The target is bS18, a bacterial protein of the small ribosomal subunit.

Target sequence: MKKRRRCRFCKNKVDDIDYKDTSLLKGFINERGKILSSRITKLCSFHQRRLTQAIKRAREIALLPYEIK

The binder is a nanobody, numbered sequentially along its chain.

Starting design: QVQLAESGGGLVQPGGSLRLSCSASGGTFGIFRMGWYRQAPGKQRELVASILGMISGKTNYADSVKGRFTISRDNVEKRVYLEMNNLKPEDTAVYYCNAEDVFGEYWGQGTQVTVSS

Co-folded model of the target and the binder:
């Protein structure tokens, strides 16, 4: 089995990131609505992808904003 | 930044109950875990209970408190609670609220819980 980097979500056994967790997800977007990169979040690639997917789903149903330029 | 405020500590007899409360303020988005630690005089701070801030609400308890303590949260007001039942003298400690985001951990000032006859 391929070993993942042990990020804070890995250490806390976070299995899934739900798009309905808007209070949590808001902490991973900046003031312009951009999703924070893994360099900033320090999440492993698995959790960063799940986070990004959840945020994008939340945007589609107007729970979170899209990026402003 | 994030500020944590505890309440609910006090003096109680063995077998009694207390409810601790903690509220978070000051930029609380991104907090994914909240919990309680305790420190008795001359001992290291130890985890008591924690709860994930996701919808799943997964909990974790120290073995010494399982079945007696219950952690819960209120995501609307960013509060976490610790219901402490069947209290024992060895539960005597300063109890600290703790929160975690991807940048680090935050701590409250602590509230004293004393269990004695």
């Amino acid at each position: 089995m391929k070993k993942r980097r042990r990020c804070r979500f890995c250490k806390n056994k976070v299995d899934d990131i739900d798009y309905k967790d808007t209070s949590l997800l808001k902490g991973f977007i900046n003031e312009r609505g951009k999703i924070l990169s893994s360099r900033i979040t320090k999440l492993c690639s698995f959790h960063q992808r799940r986070l990004t997917q959840a945020i994008k789903r939340a945007r589609e149903i107007a729970l979170l904003p899209y990026e402003i330029k | 930044q994030v500020q944590l405020a505890e309440s609910g500590g006090g003096l109680v007899q063995p077998g009694g109950s207390l409810r601790l409360s903690c509220s978070a303020s000051g930029g609380t988005f991104g907090i994914f875990r909240m919990g309680w630690y305790r420190q008795a005089p001359g001992k290291q701070r130890e985890l008591v209970a924690s709860i994930l801030g996701m919808i799943s609400g997964k909990t974790n308890y120290a073995d010494s408190v399982k079945g007696r303590f219950t952690i819960s949260r209120d995501n609307v007001e960013k509060r976490v609670y610790l219901e402490m039942n069947n209290l024992k003298p060895e539960d005597t400690a300063v109890y600290y609220c703790n929160a975690e985001d991807v940048f680090g951990e935050y701590w409250g000032q602590g509230t004293q819980v004393t269990v004695s006859s």

The site combines the target's hydrophobic F9, L24, F28, I40 and L43 with polar and charged residues, including helical R8, N12, S23 and K26 and a loop rich in aspartates, K13 to D21. All structures and outcomes here are model predictions, untested by experiment. Each trial edits the working design, the best binder so far, and is compared with it.

## Trial 1: I31V, R33A, K58R

With I31V and R33A in CDR1 and K58R in CDR2, the variant scores below the working design. Alanine cannot keep R33's hydrogen bond to target N12, and V31 loses a faint touch on target L24. R58 retains the salt bridge to target D15 and adds a hydrogen bond to the K13 backbone. The pose also shifts, so no single edit can be blamed.

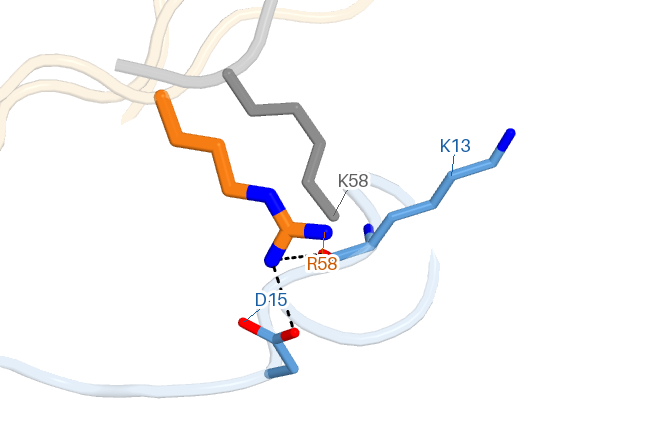
K58R near target K13 and D15, with the old side chain gray, the new one orange and target residues blue. Here and below, any dashes link polar atoms that lie close in one sampled model; a bond that most other predictions lack is treated as absent in the text.

## Trial 2: G30H, F32L, V102Y

G30H and F32L in CDR1, with V102Y in CDR3, come out far behind in the prediction. No reliable pose emerges. In the working design, F32 rests on target R8, F9 and N12, while V102 nestles among target F9, F28, T41 and L43. Tyrosine may be too large for that spot.

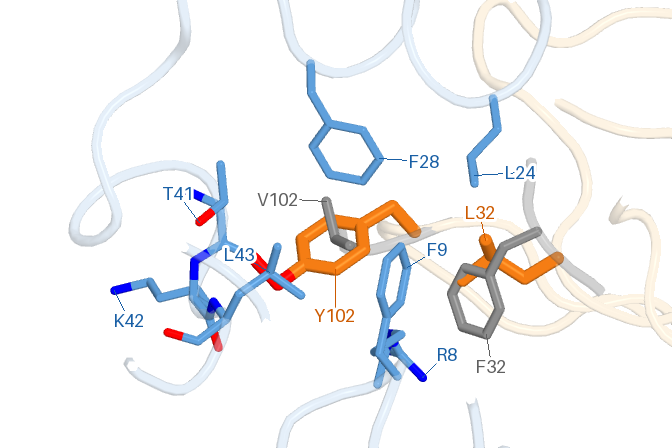
V102Y and F32L with target R8, F9, F28 and L43.

## Trial 3: F29V, F32L, F103V

Replacing three phenylalanines through F29V, F32L and F103V scores below the working design. Position 29 trades target S23 and K26 for G27, L32 trades target N12 for L24, and V103 in CDR3 no longer covers target I40. The smaller side chains probably bury less surface.

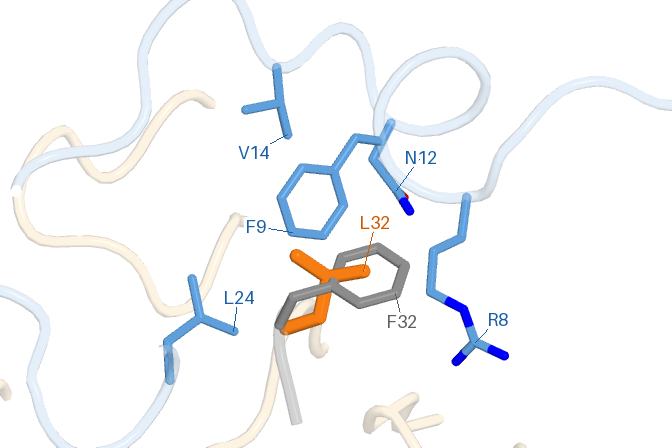
F32L among target R8, F9, N12 and L24.

## Trial 4: G30A, F32H, I55K

G30A, F32H and the CDR2 edit I55K leave the variant far behind in the prediction. Its placement is uncertain, so only the old contacts offer clues. G30 lies near target S23, L24, G27 and F28, perhaps with little room to grow. Histidine is more polar than the F32 ring against target F9, and lysine replaces I55's packing along target D18, K20 and D21 with a flexible, charged chain.

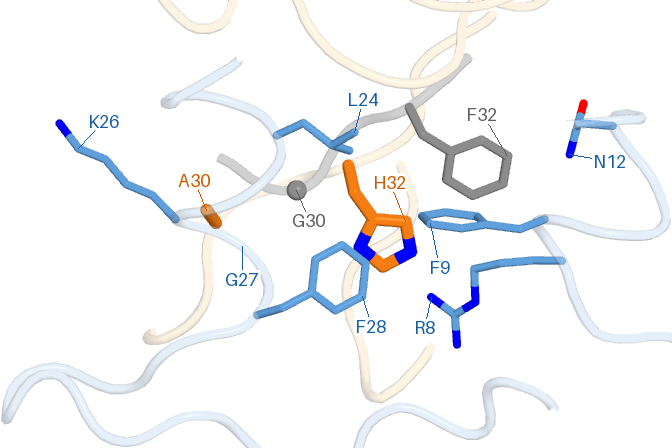
F32H and G30A with target F9, N12, L24 and F28.

## Trial 5: F29L, F32W, F103V

The combination F29L, F32W and F103V scores far below the working design. W32 keeps the same target partners, R8, F9 and N12. However, L29 leaves target S23 and K26, V103 only grazes target R8 and I40, and binder I55 slips off target D18. Packing thins in several places, which may add up.

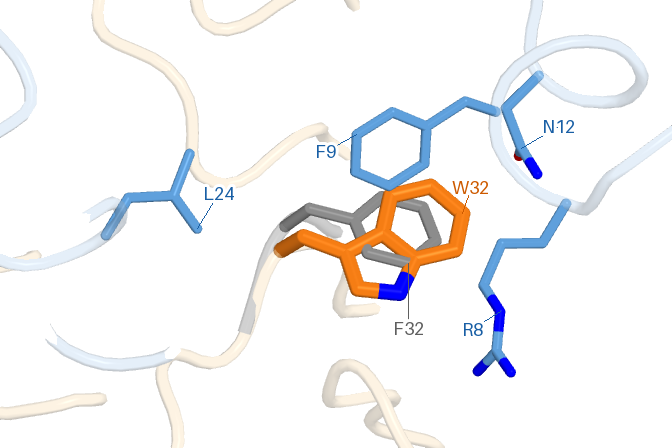
F32W beside target R8, F9 and N12.

## Trial 6: D101N

D101N, alone in CDR3, comes out far behind in the prediction. The variant has no dependable pose, although D101 only brushes target R8. Removing a negative charge near that arginine might matter, but the contacts do not explain so large a drop.

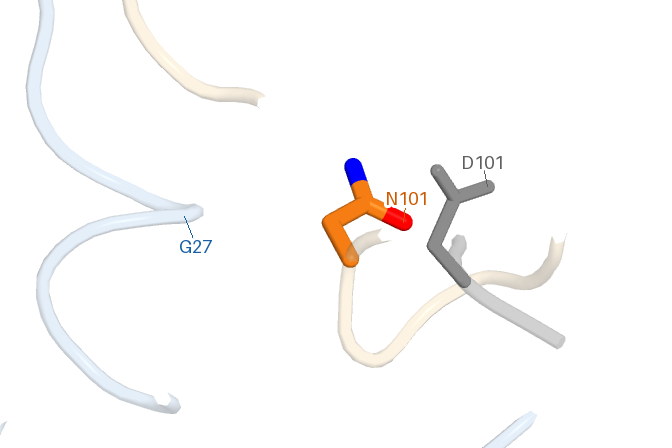
D101N with target G27.

## Trial 7: F29D

The single edit F29D scores above the working design. Where phenylalanine simply lay against target S23 and K26, aspartate hydrogen-bonds to S23 and still packs on K26. Binder G30 also gains a backbone-to-backbone hydrogen bond with S23. A small, acidic residue plausibly suits this serine and lysine better than a ring does. F29D is carried forward.

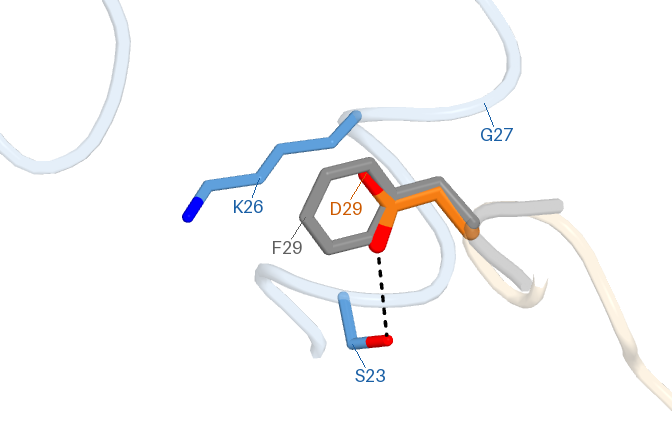
F29D beside target S23, K26 and G27.

## Trial 8: F32R

F32R puts the variant far behind in the prediction. No convincing pose remains. The edit swaps the ring lying on target F9 for a positive charge near target R8, so lost packing and repulsion are both plausible causes. Because it comes alone, it shows directly that position 32 is sensitive.

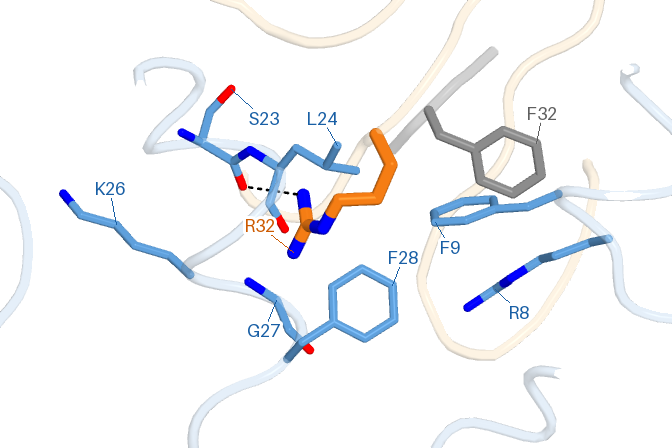
F32R with target R8, F9, L24 and F28.

## Trial 9: I31P, F32Y, V102I

Together, I31P, F32Y and V102I score far below the working design. The complex cannot be placed with confidence. Proline restricts the CDR1 backbone, tyrosine adds a hydroxyl to the ring against target F9, and isoleucine adds bulk where V102 meets target F9, F28 and L43. Any of these could disturb the fit.

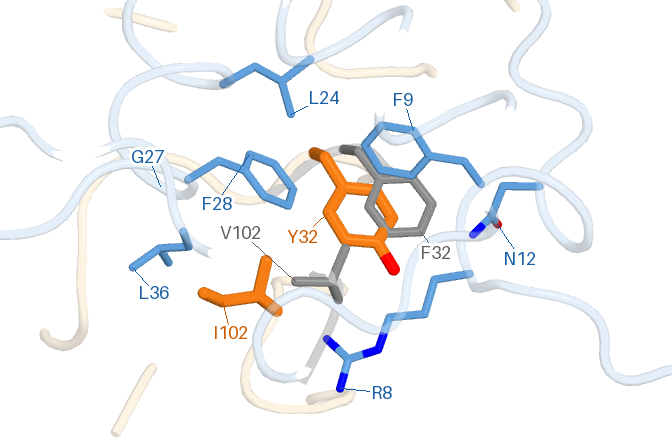
F32Y and V102I with target R8, F9, N12 and F28.

## Trial 10: D29Y, L52I, I55K

D29Y, joined by L52I and I55K in CDR2, comes out far behind in the prediction. The pose moves. Y29 leaves target S23 and K26 for I29, N30 and L36, while I52 moves from target V14 to N12 and L24. K55 finds no lasting partner. The hydrogen bonds from binder G30 to target S23 and binder R33 to target N12 disappear, and the new contacts apparently do not compensate.

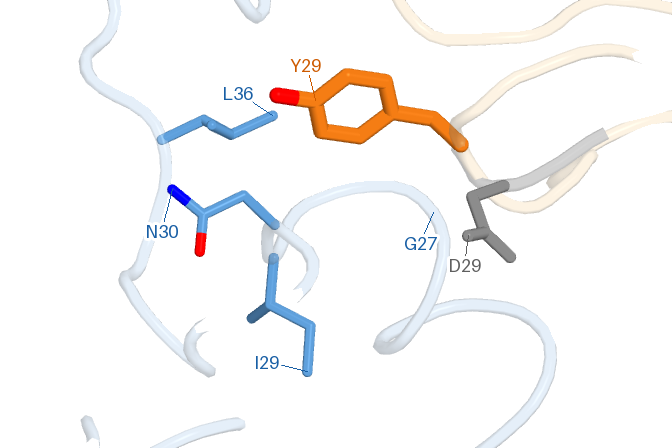
D29Y near target I29, N30 and L36, with the old binder laid onto the new pose.

## Trial 11: I55R, G104A, E105D

I55R, with G104A and E105D in CDR3, scores above the working design. The shorter D105 forms a salt bridge with target R8, which E105 only skimmed. A104 stays marginal. R55 packs on target K20 and D21 but lacks I55's contact with D18 and backbone hydrogen bond to D21. The salt bridge is a plausible source of the gain, though it is not isolated. All three edits are kept.

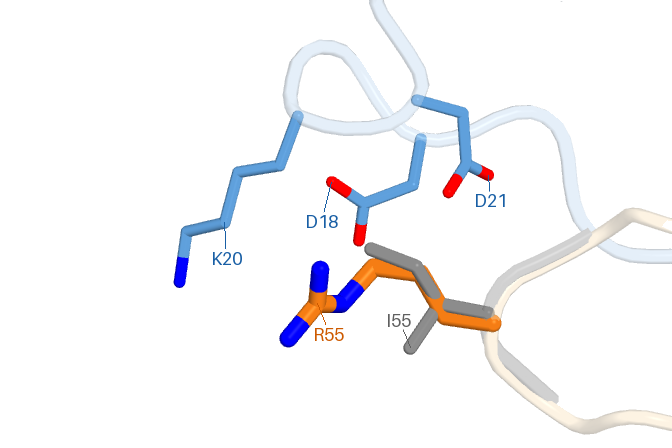
I55R beside target D18, K20 and D21.

## Trial 12: G57V

G57V in CDR2 scores about level with the working design. Neither residue holds a contact with the target, but the neighbors rearrange. Binder R55 gains a salt bridge to target D18 and a backbone hydrogen bond to D21. Binder M54 moves from target D16 to I17, and binder S56 loses its hydrogen bond to D16. These changes seem to cancel, and G57 stays.

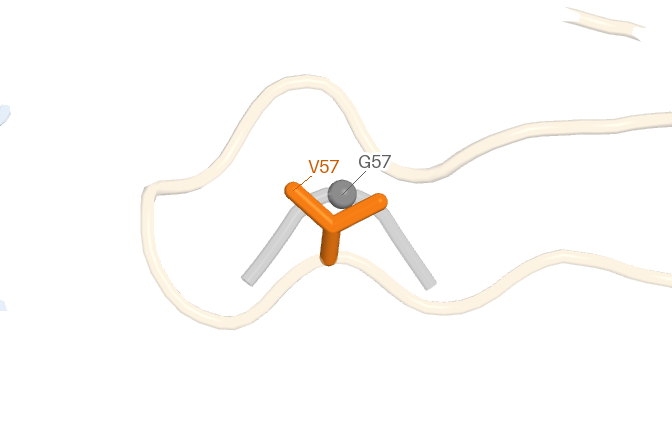
G57V, with no target residue close enough to draw.

## Trial 13: G30F

With G30F alone, the variant falls far behind in the prediction. The new ring packs on target S23 and L24, but glycine's backbone hydrogen bond to S23 is gone, and binder D29 and F32 lose target K26 and V14, respectively. Having no side chain probably lets G30 bring CDR1 close to this helix.

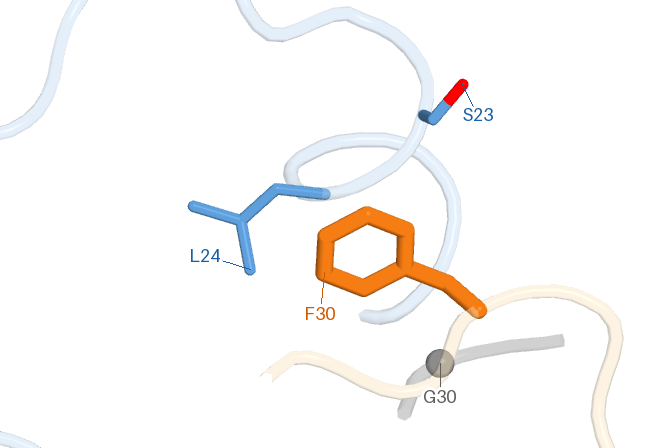
G30F against target S23 and L24, with the old binder laid onto the new pose.

## Trial 14: D29F, G57V, D101N

D29F, G57V and D101N score far below the working design. No trustworthy pose is found. D29F reverses the earlier gain beside target K26, and D101N did badly alone, so either could contribute. G57V alone made little difference.

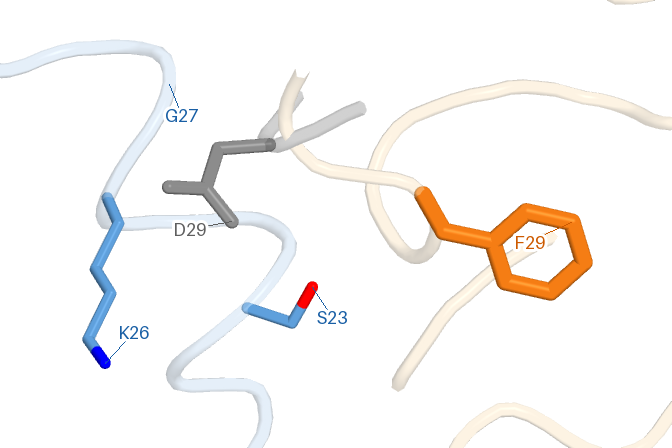
D29F near target S23, K26 and G27, with the variant laid onto the earlier design's pose.

## Trial 15: I31L

I31L comes out roughly even in the prediction. Both isomers make only glancing contact with target L24, so the branching of this side chain appears to matter little. The working design is unchanged.

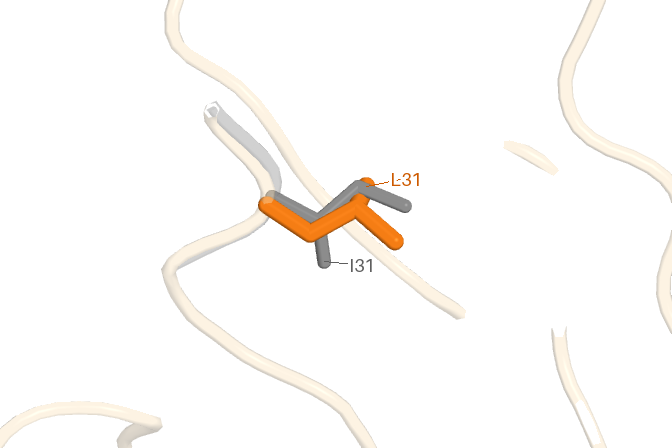
I31L, with no target residue within drawing range.

## Trial 16: R55W, D101L, V102H

The variant carrying R55W, D101L and V102H scores far below the working design. W55 keeps target K20 and D21, and L101 remains peripheral. H102 preserves the backbone hydrogen bond to target R8 and adds one to the T41 backbone, but loses packing on target F9 and L43. A polar ring may be a poor substitute for valine in this hydrophobic patch.

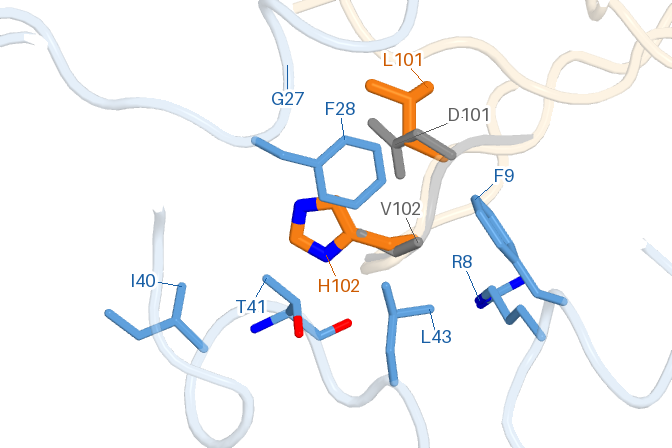
V102H and D101L with target R8, F9, F28, T41 and L43.

## Trial 17: I31L, G53M, D101N

I31L, the CDR2 edit G53M and D101N come out ahead in the prediction. L31 and N101 still just graze target L24 and R8, and position 53 has no stable contact before or after. Binder M54 moves from target D16 to I17, R55 regains the backbone hydrogen bond to target D21, and S56 lets go of D16. A similar rearrangement brought no gain in trial 12, so the contacts leave this result unexplained. All three edits are kept, including D101N, whose effect evidently depends on the surrounding sequence.

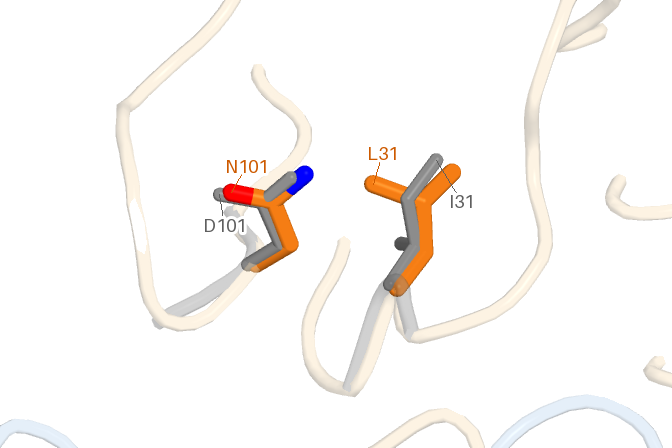
I31L and D101N, with no target residue near enough to show.

## What the target wants

The best design comes from trial 17 and carries F29D, I31L, G53M, I55R, D101N, G104A and E105D. It scores far above the starting design, with a confidently predicted interface.

Final design: QVQLAESGGGLVQPGGSLRLSCSASGGTDGLFRMGWYRQAPGKQRELVASILMMRSGKTNYADSVKGRFTISRDNVEKRVYLEMNNLKPEDTAVYYCNAENVFADYWGQGTQVTVSS

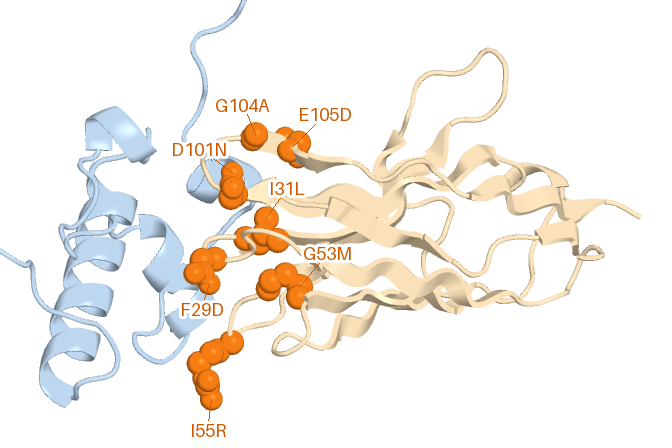
The final complex, with the target pale blue, the binder pale orange and side chains that differ from the start as orange spheres.

The predictions favor a hydrophobic core of binder F32 on target F9 and V14, V102 on target F9, F28 and L43, and F103 on target I40. Every variant altering these positions falls behind, although only F32R is tested alone. Against the target's S23 and K26, they favor a small acidic residue at 29 and glycine at 30, whose backbone bonds to S23.

Complementary side chains surround this core. The binder's acidic E100 and D105 pair with target R8, R33 hydrogen-bonds to target N12, and K58 pairs with target D15. Hydrophobic L52 and M54 cover target V14, while the long R55 lies along target D18, K20 and D21.

Binder positions 31 and 57 tolerate the single edits tried, and 101 depends on context. The predictions argue against a ring at 29 or 30, a positive charge at 32 and, less directly, anything larger or more polar than valine at 102.